A phenylalanine sits among leucines and an isoleucine on the C-terminal helix of ribosome-binding factor A from Thermodesulfobacteriaceae, forming a hydrophobic stripe edged with charged side chains. This protein is the target of a 63-residue minibinder with two helices. All structures and binding effects described here come from computation, not experiment.

Target sequence: MSYRSKKVASLLQEVISEIIMHELNDPALKQFITITEVKIGEDLKKAIIYFTVYEGDIKEVEKALNRAKGYIKKLLGEKITLKYLPDIEFRQDDKLEKEKRLDELFAKISKKL

Starting binder: SLSPAERRSLARISEAARRAYRSRKREFRENEEENSEEMREGYLAFLDMLIEILEAILAALNQ

In silico complex, binder last:
């Protein structure tokens, strides 16, 4: 695991969070969106940006974010000095949704026992 | 309907699943920055397996 990849991932997480919060006008993105993880390959060519939403349709948000990824990459270029900016793709953080479902199931089972 | 022995068995399976979940979640979170995409996919598959098990238990308890 590259130290450089980890540093780039942390930087992307910070700056993309700022961009989503303050610089996008799509109504589907006018809600609280949290970037939870950034995974970047060793060659730094592609980054997967994992996110969740507080409320709302996470599939609609995923679609809107990916529609905006070219613009987000442009803003990243204006805010970050990297030799090569990775291509970005947004994905739902399924980890958090599955953990929430497990917690709900454990609770329901406890009530039935 | 379930016998008392069957209910105890399902309770033991549920508790074992909870312990496995807590242990695996802790391990994954402690190494989060170093987890590969492959390790993330393995964790998601583990969660899916537990969800299937618990859904089956809940279905049996709801009979």
């Amino acid at each position: 695991m590259s130290y450089r990849s980890k540093k780039v991932a942390s930087l992307l997480q910070e700056v993309i969070s700022e961009i989503i919060m303050h610089e996008l006008n799509d109504p589907a993105l006018k809600q609280f969106i949290t970037i939870t993880e950034v995974k970047i390959g060793e060659d730094l060519k592609k980054a997967i940006i994992y996110f969740t939403v507080y409320e709302g349709d996470i599939k609609e948000v995923e679609k809107a974010l990916n529609r905006a990824k070219g613009y987000i990459k442009k803003l990243l270029g204006e805010k970050i000095t990297l030799k090569y900016l990775p291509d970005i793709e947004f994905r739902q953080d399924d980890k958090l949704e599955k953990e929430k479902r497990l917690d709900e199931l454990f609770a329901k089972i406890s009530k039935k026992l | 309907s379930l016998s008392p022995a069957e209910r105890r068995s399902l309770a033991r399976i549920s508790e074992a699943a909870r312990r496995a979940y807590r242990s695996r979640k802790r391990e994954f979170r402690e190494n989060e920055e170093e987890n590969s995409e492959e390790m993330r996919e393995g964790y998601l598959a583990f969660l899916d397996m537990l969800i299937e098990i618990l859904e089956a238990i809940l279905a049996a308890l709801n009979q």

The binder begins with both helices against the stripe, target Leu102, Leu105, Phe106 and Ile109. The end bearing its connecting loop meets target Lys95 and a sheet carrying target Glu37 and Tyr50. Each step edits the best design so far and is judged against it.

Step 1, F28Y with R40Y, is predicted to improve binding. Binder Tyr28 keeps the old ring's contact with target Lys95 and adds a hydrogen bond to target Glu37. Binder Arg40 forms salt bridges with target Glu37 and Asp93 but lies near the positive Lys95. Its replacement rests against that lysine and hydrogen-bonds to target Asp93 and the Asp94 backbone. Neutral, polar rings seem to suit this patch of mixed charge, and both are kept.

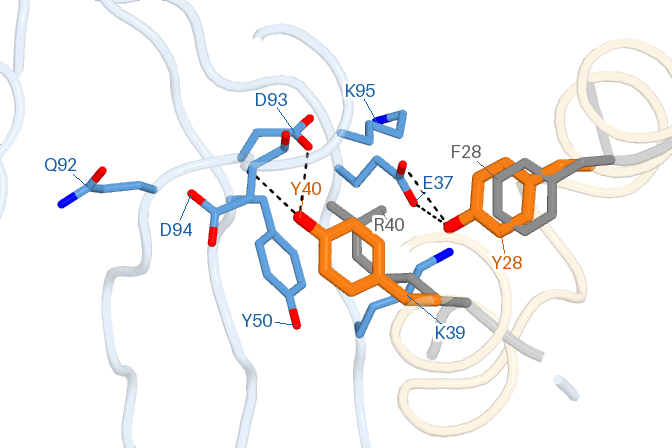
R40Y and F28Y near target Glu37, Asp93 and Lys95, with old side chains gray, new ones orange and target residues blue. Only one of the repeated predictions is pictured each time, with dashes for its possible hydrogen bonds; some don't hold up in repeat predictions, and the text doesn't count them.

Step 2, Y28R with Y40P, is predicted to impair binding. Binder Arg28 pairs with target Glu37 but brings positive charge close to Lys95. Proline still touches the target's sheet, yet cannot supply the tyrosine's hydrogen bonds to Asp93 and Asp94.

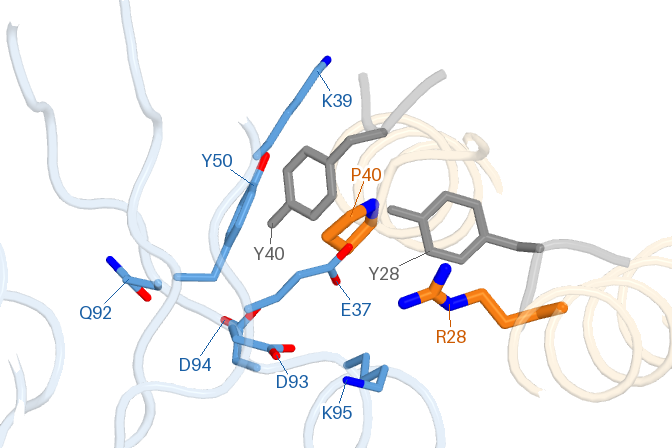
Y40P and Y28R near target Glu37, Tyr50 and Lys95.

With E37D and L58W in step 3, predicted binding is weaker. Shortening binder Glu37 loses its salt bridge to target Arg91 and its contact with Ile48. The tryptophan retains target Lys108 and Ile109 and reaches Lys112, while binder Ile51 loses target Leu105. Either edit could be responsible.

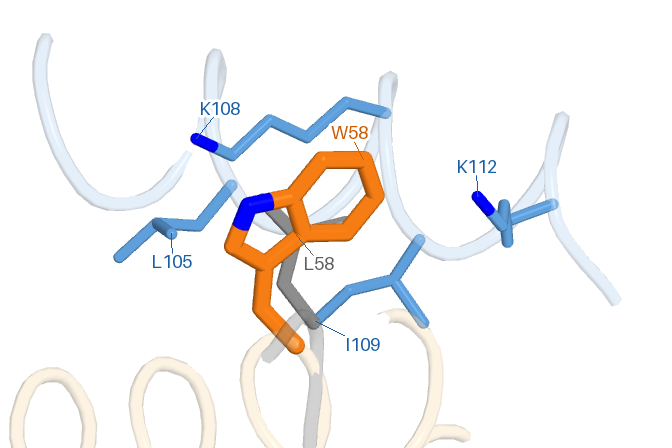
L58W beside target Lys108, Ile109 and Lys112.

Step 4, L44Y with N62D, is expected to reduce affinity. Binder Asp62 turns a hydrogen bond with target Lys112 into a salt bridge. Binder Tyr44 adds hydrogen bonds to target Asp94, but binder Tyr40 loses its bond to that residue's backbone, so the neighboring rings may compete.

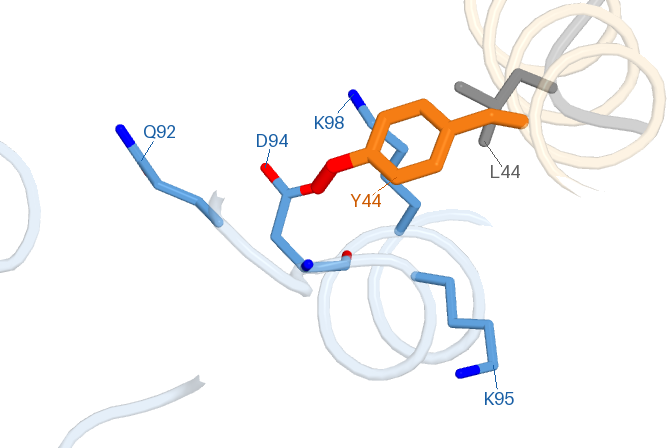
L44Y beside target Asp94, Lys95 and Lys98.

Y28R and L61I make a poorer predicted binder in step 5. Binder Ile61 touches the same target residues as the leucine. Binder Arg28 again pairs with target Glu37, now close to both Lys39 and Lys95, whose repulsion may outweigh the salt bridge.

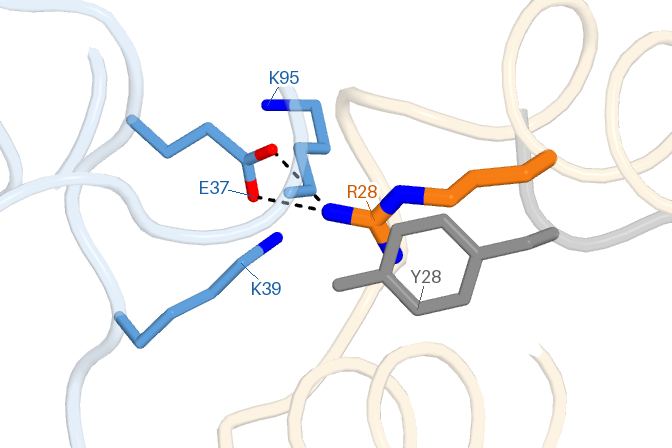
Y28R among target Glu37, Lys39 and Lys95.

Step 6 combines Y28R with L44K and is predicted to be damaging. Binder Arg28 and Lys44 gain salt bridges to target Glu37 and Asp94, respectively, but both add positive charge to a lysine-rich region. The binder's first helix also loses contacts with target Glu99 and Phe106.

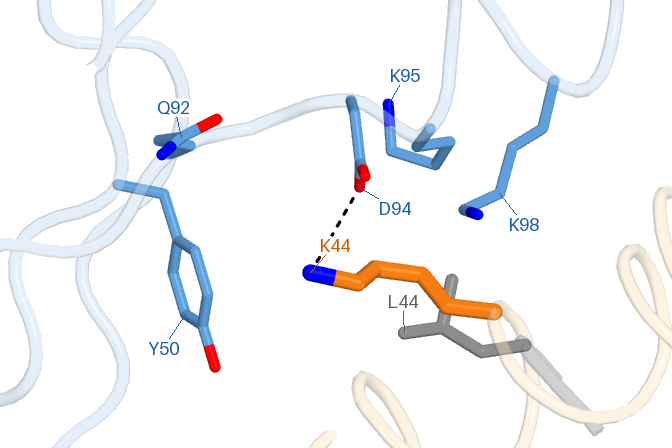
L44K beside target Asp94, Lys95 and Lys98.

After R7K and L50N in step 7, predicted binding is far weaker. Beforehand, binder Arg7 hydrogen-bonds to the backbone of target Lys112, and binder Leu50 lies against target Leu102. The variant cannot be placed reliably, so its contacts are unknown. A polar asparagine might disturb hydrophobic packing, but the edits cannot be separated.

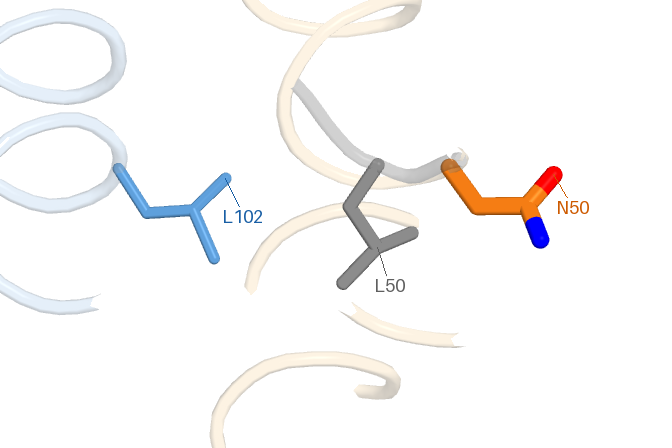
L50N near target Leu102, with the variant superimposed on the earlier design's pose.

Step 8, E32R with L47Q, is expected to enhance affinity. The arginine removes a negative charge from beside target Glu37 and hydrogen-bonds to the backbone of target Thr36. Binder Gln47 preserves the leucine's contacts with target Lys98 and Leu102, while its amide bonds to the Lys95 backbone. Relieved repulsion and new hydrogen bonds may both help, despite lost contacts with target Glu99. Both edits join those of step 1.

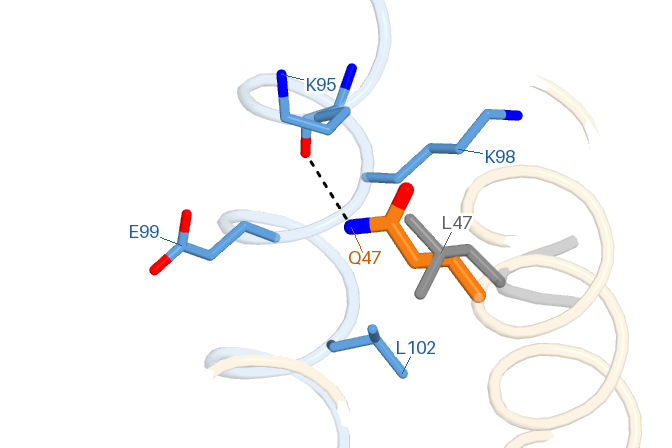
L47Q among target Lys95, Lys98 and Leu102.

In step 9, A11G and Y40R are predicted to impair binding. Glycine gives up most of the alanine's contact with target Leu113 and generally destabilizes helices. Binder Arg40 recovers its original salt bridges, but again sits near target Lys95 and lacks the bond to the Asp94 backbone.

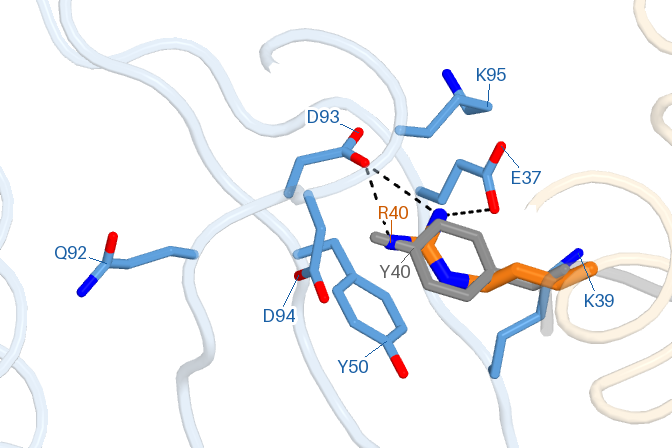
Y40R near target Glu37, Asp93 and Lys95.

Step 10, L44F with D48Q, gives a much poorer predicted binder. Binder Leu44 spans target Asp94, Lys95 and Lys98, whereas phenylalanine retains only Lys95. Binder Gln48 reduces the salt bridge with target Lys98 to a hydrogen bond. As in step 4, a ring at binder position 44 accompanies loss of the backbone bond made by binder Tyr40, suggesting a poor fit.

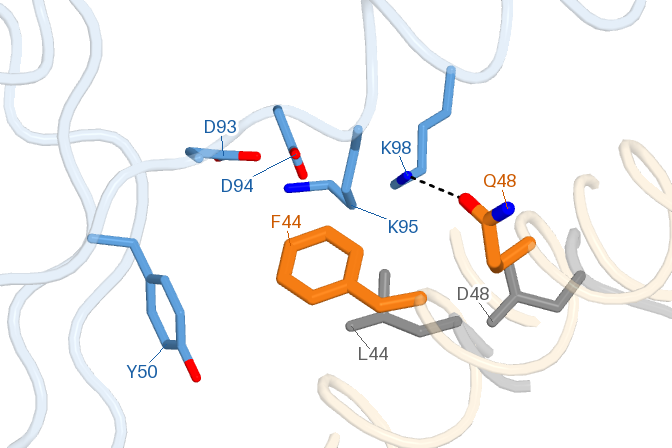
L44F and D48Q beside target Asp94, Lys95 and Lys98.

L44K and I51A, in step 11, are expected to reduce affinity. The lysine again pairs with target Asp94. Binder Ile51, however, nestles among target Lys98, Arg101, Leu102 and Leu105, and alanine only grazes the leucines. The new salt bridge probably cannot repay the lost packing.

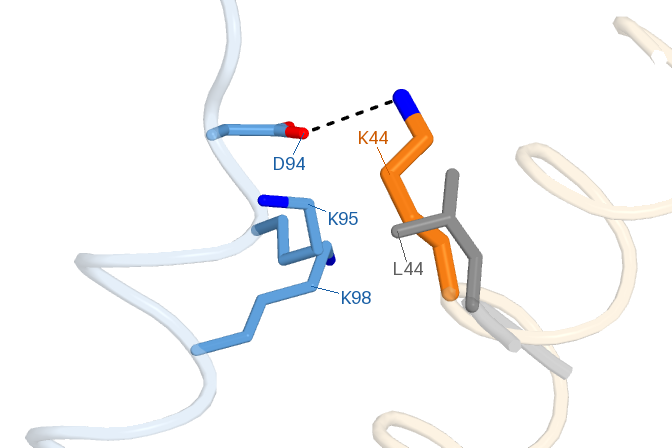
L44K with target Asp94, Lys95 and Lys98.

Step 12 introduces Q47W and D48Q, and predicted binding is weaker. Tryptophan covers target Lys98, Glu99 and Leu102 but forfeits the hydrogen bond to the Lys95 backbone. The salt bridge to target Lys98 also disappears. Added bulk appears to be no substitute for these polar contacts.

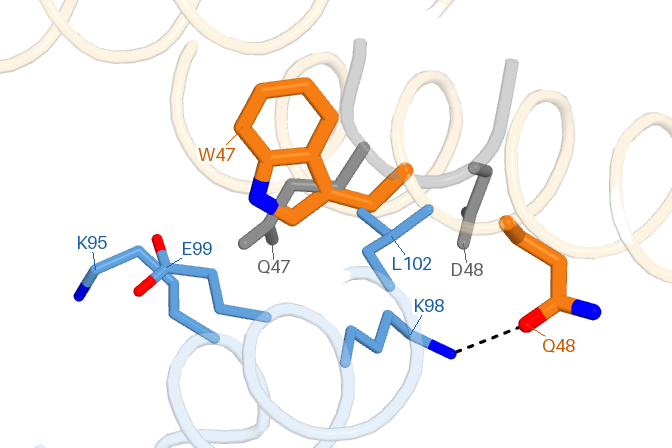
Q47W and D48Q near target Lys95, Lys98 and Leu102.

Step 13, Y28F with L54V, is predicted to be severely damaging. Removing the hydroxyl costs binder position 28 its hold on target Glu37. Binder Val54 still touches target Leu105, Phe106 and Ile109, but valine is shorter than leucine and less suited to helices, which may deepen the loss.

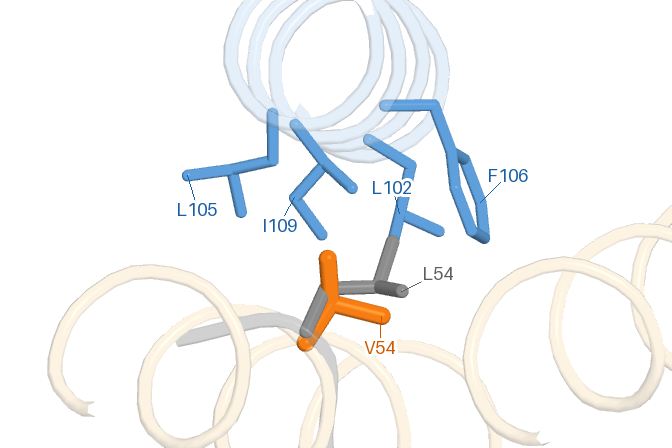
L54V against target Leu105, Phe106 and Ile109.

With E41Q and I57V in step 14, predicted binding is stronger. Binder position 41 only brushes target Tyr50 before and after, and binder Val57 meets target Ile109 as the isoleucine does. The contacts do not explain the gain. Both edits are carried forward.

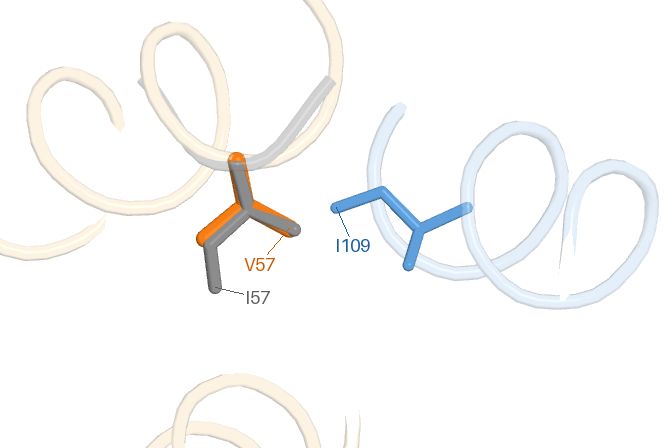
I57V beside target Ile109.

Step 15, S36T with G42A, leaves predicted binding about the same. In the binder's loop, threonine exchanges a glancing contact with target Lys39 for contact with Met1. Binder position 42 has no lasting target partner either way. Neither edit is kept.

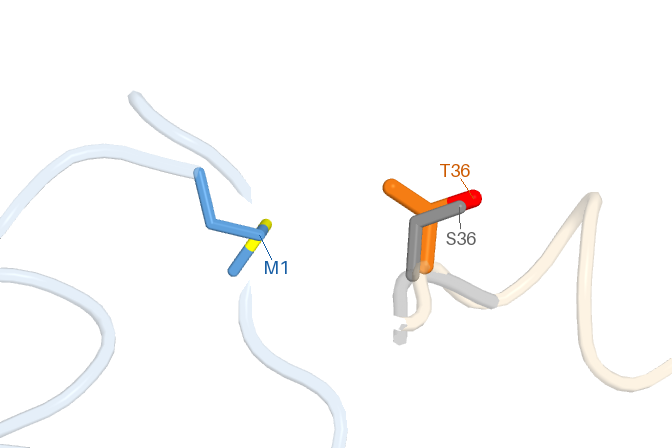
S36T beside target Met1.

In step 16, S23A and S36T are predicted to be tolerated, without clear gain. Binder position 23 makes no consistent target contact, and binder Thr36 only skims target Met1 and Lys39. These positions appear peripheral, and the best design so far is unchanged.

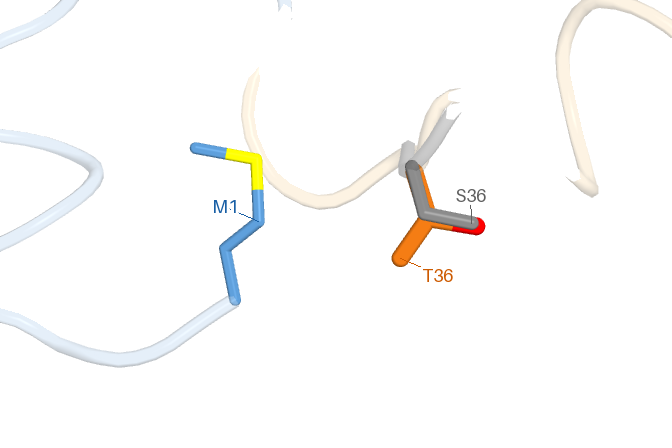
S36T near target Met1.

Step 17, Y28F with D48G, is predicted to impair binding. Binder Phe28 again lacks the hydrogen bond to target Glu37, and glycine abandons the salt bridge to target Lys98. Each edit removes a polar anchor, so either may contribute.

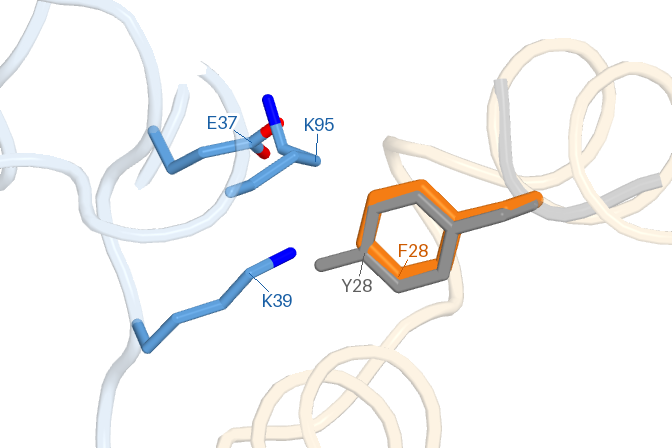
Y28F among target Glu37, Lys39 and Lys95.

E37L and Q47L, in step 18, are expected to reduce affinity. Binder Leu37 lies on the target's sheet but cannot reproduce the glutamate's hydrogen bond to Tyr50 or salt bridge to Arg91. Binder Leu47 loses the bond to the backbone of target Lys95. Contacts with target Glu99 return, apparently without compensating.

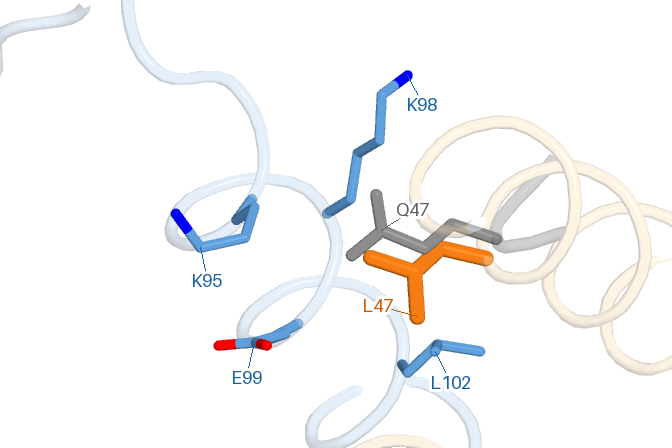
Q47L among target Lys95, Lys98, Glu99 and Leu102.

The best design overall comes from step 14. It carries F28Y, E32R, R40Y, E41Q, L47Q and I57V, and is a far better predicted binder than the start, with a confidently modelled interface.

Final binder: SLSPAERRSLARISEAARRAYRSRKREYRENREENSEEMYQGYLAFQDMLIEILEAVLAALNQ

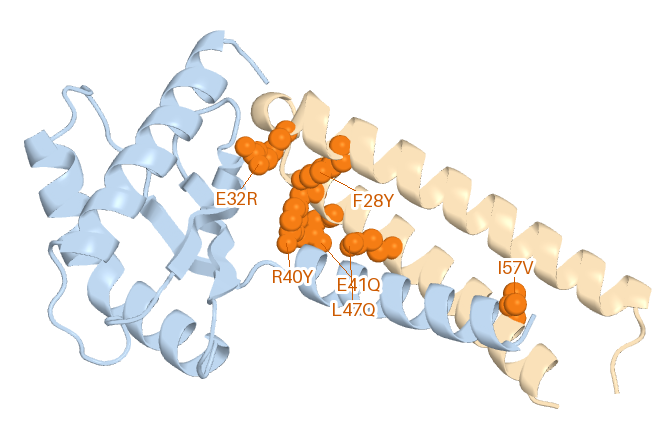
The final complex, with the target pale blue, the binder pale orange and side chains that differ from the start as orange spheres.

The predictions favor hydrophobic cover along the target's helical stripe, supplied by binder Tyr21, Ile51, Leu54, Val57, Leu58 and Leu61. Around target Glu37 and Lys95, they favor neutral side chains that both pack and hydrogen-bond: binder Tyr28, Tyr40 and Gln47, with leucine alongside at position 44. Acids belong at binder positions 37 and 48, facing target Arg91 and Lys98, while arginine is preferred to glutamate at binder position 32.

Because the edits come in pairs, these individual preferences remain inferences. They argue against positive charge at binder positions 28, 40 and 44, rings at 44 and 47, asparagine at 50, and smaller side chains at 51 and 54. On this surface, a new salt bridge seems a poor trade when it costs packing or brings like charges together.